A minibinder against ATP synthase subunit F

We start with a helical minibinder of 94 residues that rests mainly its second and fourth helices against the target, ATP synthase subunit F from Clostridia. Every structure and binding effect here is computed, so experiments might tell a different story.

The target: MKSFLISDNIDTLIGMRLSGVDGVICQTREEVLKTIEEKIKDVSIGVIVVTDIIKNMATTEIMEYKIKLDKTLIVEIPSINSKYEKNYITKYIRDSIGVKF

The starting design: ESAAELIVKAAAEKAKKALEEADDDDDDDDDTKNLYAAIVLAAALLRGLMKAIENGKLTKDDFEELIKYVKGMPGGIAQFLQPLVVDFYKQLFQ

The two are predicted to dock like this:
Amino acid sequence: MKSFLISDNIDTLIGMRLSGVDGVICQTREEVLKTIEEKIKDVSIGVIVVTDIIKNMATTEIMEYKIKLDKTLIVEIPSINSKYEKNYITKYIRDSIGVKF
Amino acid sequence: ESAAELIVKAAAEKAKKALEEADDDDDDDDDTKNLYAAIVLAAALLRGLMKAIENGKLTKDDFEELIKYVKGMPGGIAQFLQPLVVDFYKQLFQ
């Protein structure tokens, strides 16, 4: 089972490829949705990784995929191009699973 | 050692090797280098998690221990890796 990356930027693509995760760059919502639909049909791909910039291009559809897909997971990573305060990641953990800090 | 600790340690070793093979001493500042290292470590952790899941070796408790372990990592790395692990946990067990 493999992972596949959809990234907004080359640095994330290069970094993921260094660890054996292949991927593509998408620049438009249409490219993102087309790529997801192709990759969910590929039985060798169990996880699609998206940057948060990519998720923001197709937020509603990606949230629906996370809920509806049985055999393919969609997970998010921060993009080098996104503006995150470091407390955002901590808030995400607290809100999602109830782990206290 | 728990399964969670072994997976993170294996991911860290693979990330270290990948970063040593890359020429990353160009014009990058320390914050960019730390983010790049976090991306490479996240990819290595992703691969390790998928392999362990495929082999049937991870339980819900193992993922909960993994979240605790990642929380104890250095701040910038911990903050980067926690969303990945939490997304896996939510989609696999909730």

The binder's second helix runs along the target helix carrying Gly15, Met16 and Ser19. Its fourth helix covers the target's strand residues Leu73 and Val75 and forms a salt bridge to target Lys66. Each mutant is built on the best design so far, the incumbent.

We begin with Gln79Ile, at a fourth-helix glutamine with no lasting target contact. Judged against the incumbent, this mutant's predicted hold is looser. It cannot be placed reliably on the target, so contacts offer no explanation.

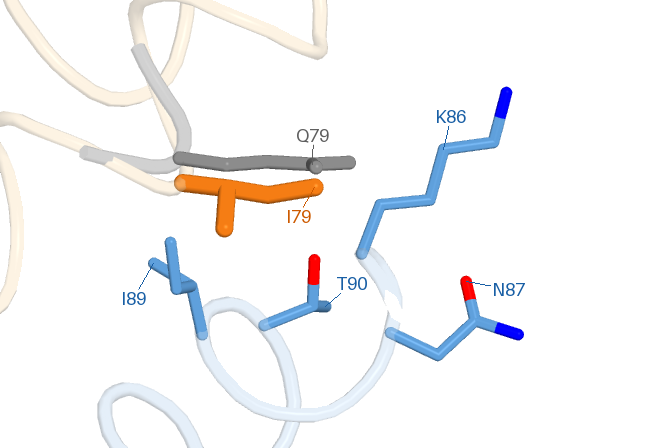
Gln79Ile near target Lys86, Asn87, Ile89 and Thr90, with the old side chain gray, the new one orange and target residues blue. Here and below, any dashes link polar atoms that lie close in one sampled model; the text goes by what most predictions agree on, which may be fewer bonds.

Next come Leu35Met and Ala78Phe. The leucine, on the second helix, touches target Ile80, while the fourth-helix alanine has no steady partner. The way I see it, the pair is a predicted non-event for binding, and the incumbent stays. The methionine additionally reaches target Asp11, but the phenylalanine finds nothing to grip.

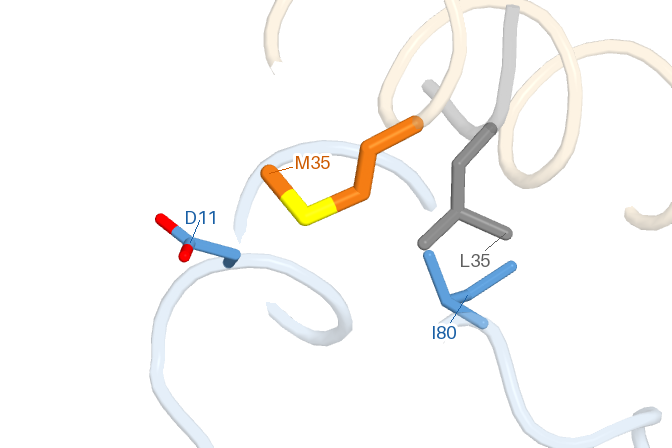
Leu35Met beside target Asp11 and Ile80.

Thr32Trp and Lys71Trp put large rings on the second and third helices, where neither old residue engages the target. These swaps are expected to lower affinity. No dependable pose emerges, and the cause stays open.

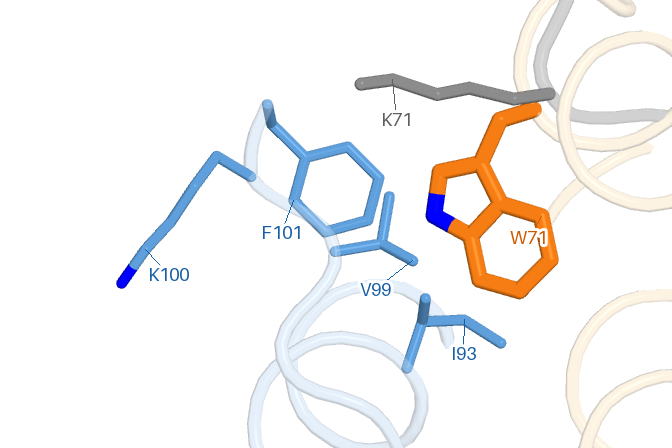
Lys71Trp with target Ile93, Val99, Lys100 and Phe101.

Ala43Leu enlarges a second-helix residue lying against target Met16. After this swap, the binder is predicted to show a large loss in affinity relative to the incumbent. Its placement becomes uncertain, and I suspect leucine is too bulky for the gap between the helices.

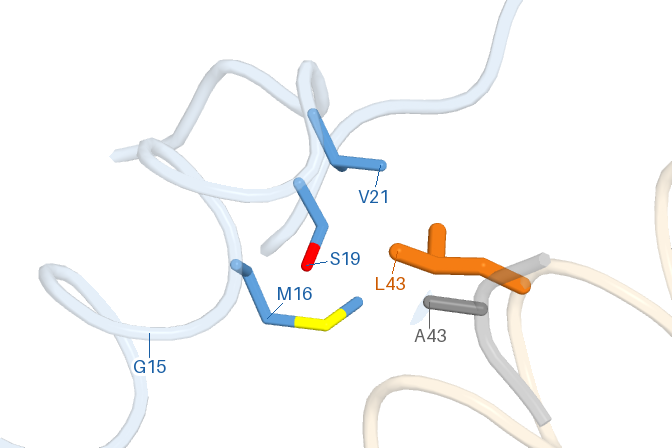
Ala43Leu among target Gly15, Met16, Ser19 and Val21.

Ala43Gly removes the methyl group that meets target Met16. The computed verdict is greatly improved binding, and this mutant becomes the incumbent. Glycine only grazes target Met16, Ser19 and Val21. Binder Val40 trades a backbone hydrogen bond to target Ser19 for packing, and binder Asn34 reaches target Thr90. Glycine usually costs a helix stability, but here the extra room probably lets the partners settle together better.

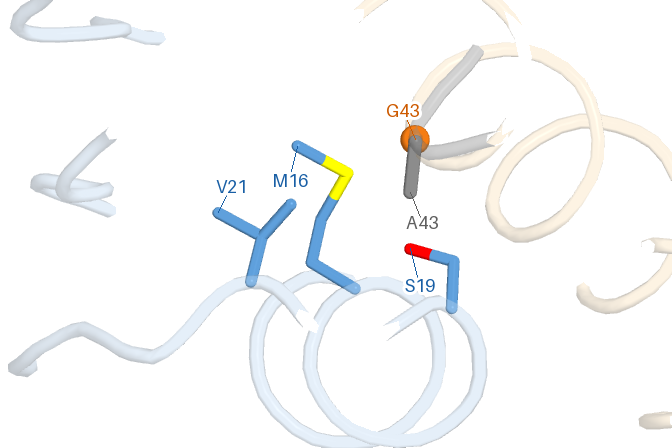
Ala43Gly facing target Met16, Ser19 and Val21.

Gly43Phe now fills that space, while Met50Leu changes a second-helix residue touching target Met1, Lys2, Ser3 and Val47. Against the incumbent, the modelled hold is far looser. There is no trustworthy pose. Crowding at binder position 43 would fit what we have seen, though Met50Leu may contribute.

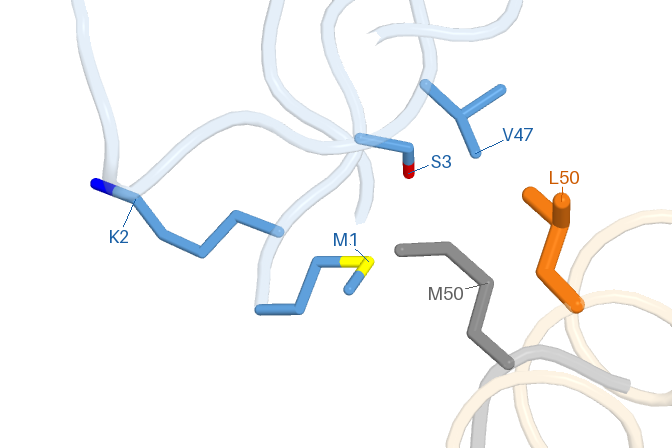
Met50Leu near target Met1, Lys2, Ser3 and Val47.

Consider Leu46Glu with Asp87Tyr. The second-helix leucine contacts target Ser3 and Val21. The fourth-helix aspartate makes the salt bridge to target Lys66 and bonds to the backbone of target Glu76, despite their like charges. The swaps are expected to lower affinity sharply. No clear placement results, but burying a charge and removing a salt bridge could each be costly.

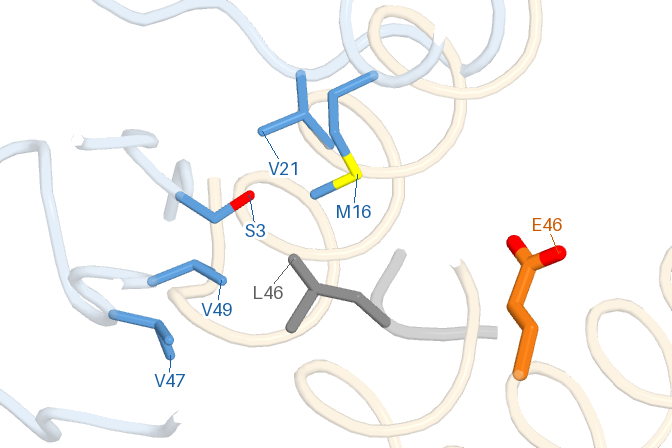
Leu46Glu among target Ser3, Val21, Val47 and Val49.

Leu46Ile reshapes the same leucine, and Lys71Val replaces a third-helix lysine with no steady target contact. After these swaps, the binder is predicted to gain affinity over the incumbent, and both carry forward. Isoleucine meets target strand residue Val49, while binder Met50 leaves target Lys2 and Ser3 and picks up Gly46. The valine makes no contact, so I suspect a better hydrophobic fit for isoleucine, though neither swap is tested alone.

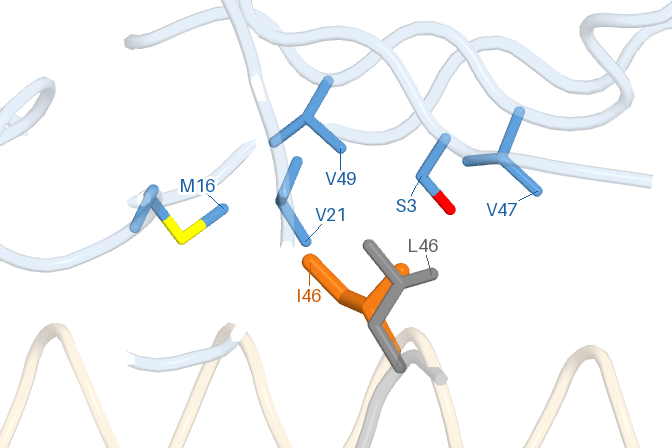
Leu46Ile among target Ser3, Val21, Val47 and Val49.

Gln79Ile returns with Lys90Glu, also on the fourth helix. By now the glutamine brushes target Pro78, Tyr84 and Glu85, and the lysine has no regular partner. As I see it, this is a predicted gain for binding, and we keep both. Isoleucine lies against target Tyr84, a suitable aromatic neighbour, and binder Asp87 no longer sits near the like charge of target Glu76. Binder Asp30 also gains a hydrogen bond to target Asn87. Gln79Ile alone fared worse earlier, so the difference may come from the changed background or from Lys90Glu, although the glutamate makes no contact.

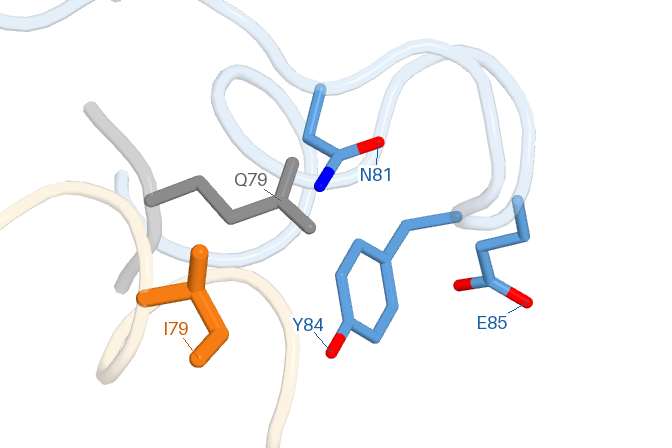
Gln79Ile beside target Asn81, Tyr84 and Glu85.

Gly43Ala and Gly75Asp replace glycines that skim the target, the first around its Met16 and the second, on the fourth helix, at its Tyr84. Together they are expected to lower affinity greatly. Alanine meets target Met16 and aspartate forms a salt bridge with target Lys86, but the pose shifts and binder Lys16 loses target Ile93 and Ile97. The restored methyl is a likely contributor, given the effect of removing it.

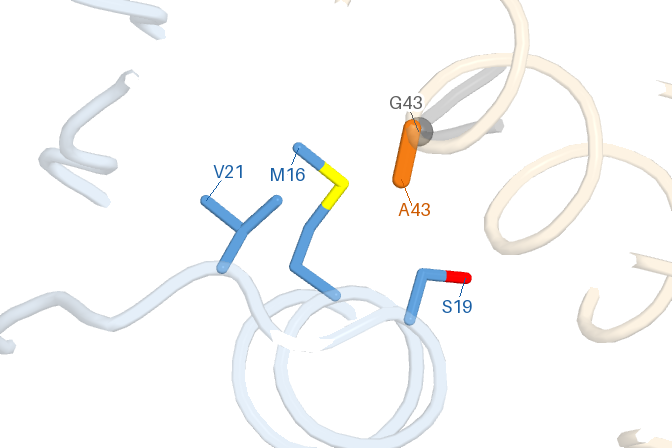
Gly43Ala facing target Met16, Ser19 and Val21.

Now take Val40Ser with Pro83Met. The valine nestles against target Gly15, Leu18 and Ser19, while the fourth-helix proline has no stable contact. Afterwards, the binder shows a large predicted loss in affinity. Serine bonds to the backbone of target Gly15, methionine reaches target Glu76, Pro78 and Tyr92, and the binder moves. Perhaps a hydrogen bond poorly replaces nonpolar packing, or methionine pushes the binder aside.

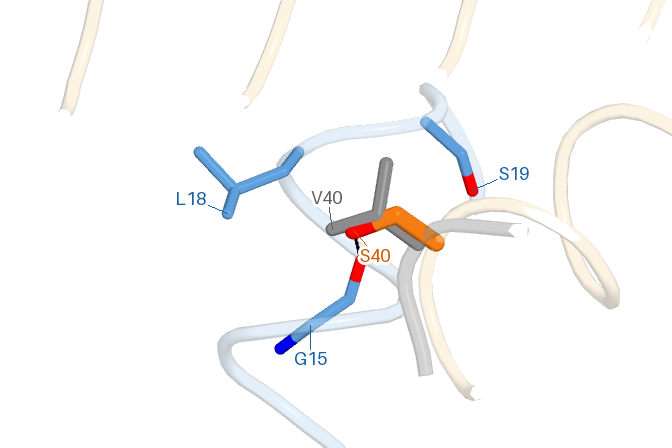
Val40Ser against target Gly15, Leu18 and Ser19.

Ile67Met alters a third-helix residue away from the interface. The computed verdict is much reduced binding. Methionine does not touch the target either, yet binder Asp30 and Asn34 lose hydrogen bonds to target Asn87 and Ile89. The effect is presumably indirect, perhaps through the binder's own packing.

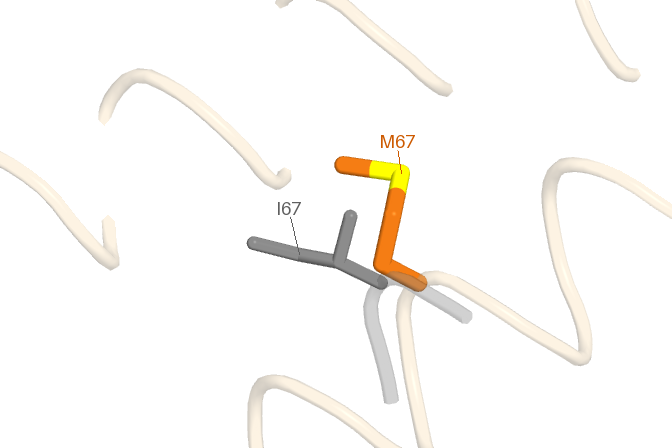
Ile67Met, with no target residue close enough to draw.

Leu35Ile and Phe80Val change a leucine touching target Asp11 and Ile80 and a fourth-helix ring lying on target Pro78, Ser79 and Ile89. Compared with the incumbent, the predicted hold is looser. Isoleucine keeps only target Ile80, and valine scarcely reaches target Pro78. Lost coverage at either site could explain it.

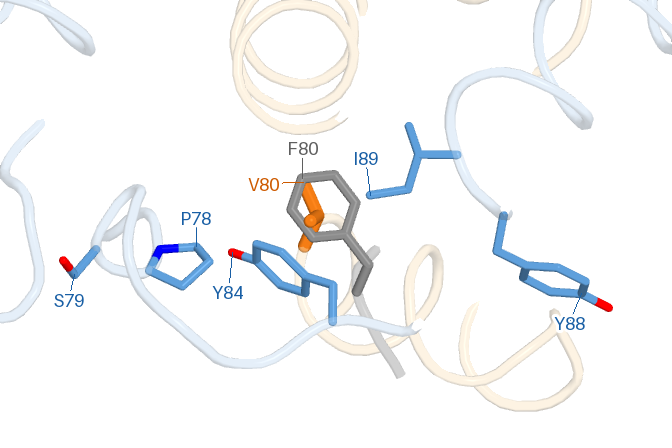
Phe80Val near target Pro78, Ser79 and Ile89.

Ile39Tyr changes a second-helix residue seated among target Thr12, Gly15, Met16 and Ile77. I read the prediction as a loss for binding. Tyrosine keeps those neighbours and adds a hydrogen bond to the backbone of target Ile80, but binder Asp30 lets go of target Asn87. Accommodating the ring may cost more than the new bond returns.

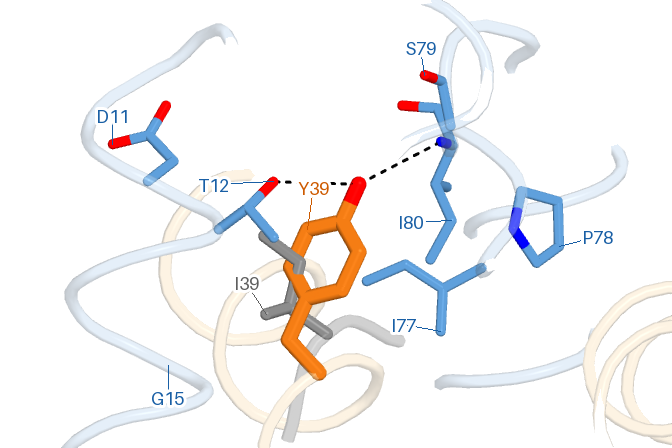
Ile39Tyr among target Thr12, Gly15, Ile77 and Ile80.

On the fourth helix, Gly75Asp is paired with Val86Leu. The glycine lightly touches target Tyr84, and the valine has no persistent contact. The pair is expected to lower affinity. Neither new side chain engages the target, and hydrogen bonds to target Asn87 and Ile89 disappear, with no obvious local cause.

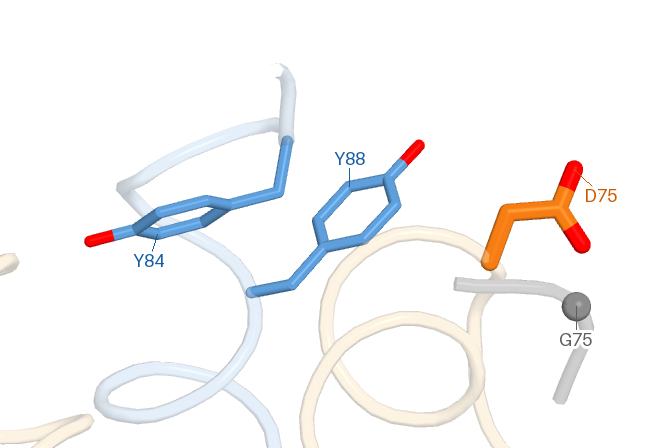
Gly75Asp near target Tyr84 and Tyr88.

Gln82Leu and Pro83Met replace fourth-helix neighbours that make no steady target contact. After these swaps, the binder is predicted to lose a great deal of affinity. Leucine finds target Ile89 and Ile93, and methionine meets target Glu76, Ile77, Pro78 and Tyr84. However, the pose shifts, and binder Lys16 and Asp30 lose contacts. Both mutants carrying Pro83Met move the binder, which makes that swap a suspect without isolating it.

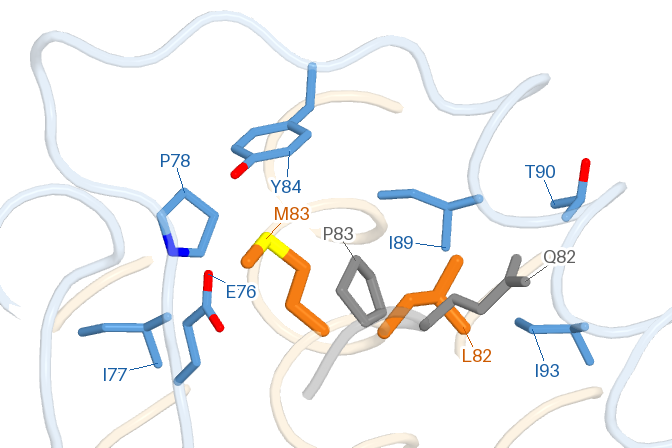
Gln82Leu and Pro83Met with target Glu76, Pro78, Tyr84, Ile89 and Ile93.

The best design therefore carries Ala43Gly, Leu46Ile, Lys71Val, Gln79Ile and Lys90Glu. It is predicted to bind far better than the start, with a confidently modelled interface.

Its sequence: ESAAELIVKAAAEKAKKALEEADDDDDDDDDTKNLYAAIVLAGALIRGLMKAIENGKLTKDDFEELIKYVVGMPGGIAIFLQPLVVDFYEQLFQ

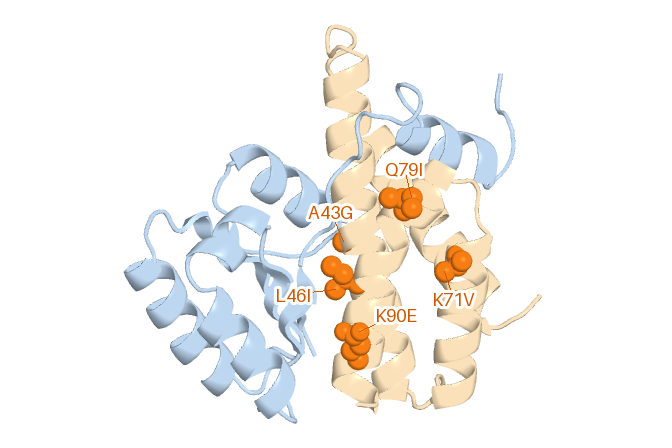
The whole final complex, with the target pale blue, the binder pale orange and the side chains that differ from the start as orange spheres.

So what does this target want? On the binder's second helix, the predictions favor glycine at 43, flanked by medium-sized hydrophobic residues: Ile39 and Val40 against the target helix, and Ile46 against target Val49. On the fourth helix, the favored design sets Ile79 against target Tyr84, aromatic Phe80 over target Pro78, and acidic Asp87 beside target Lys66. Binder Phe88 and Leu92, never varied, cover target Leu73, while polar Asp30 and Asn34 of the binder supply hydrogen bonds that weaker mutants often lose.

The predictions argue against bulk at binder positions 43 and 39 and against methionine at 67. Less certainly, since these swaps come in pairs, they discourage charge at 46 or 75, serine at 40, a small residue at 80, methionine at 83 and losing the acid at 87. Above all, they favor preserving the fit of the whole interface over adding contacts that displace it.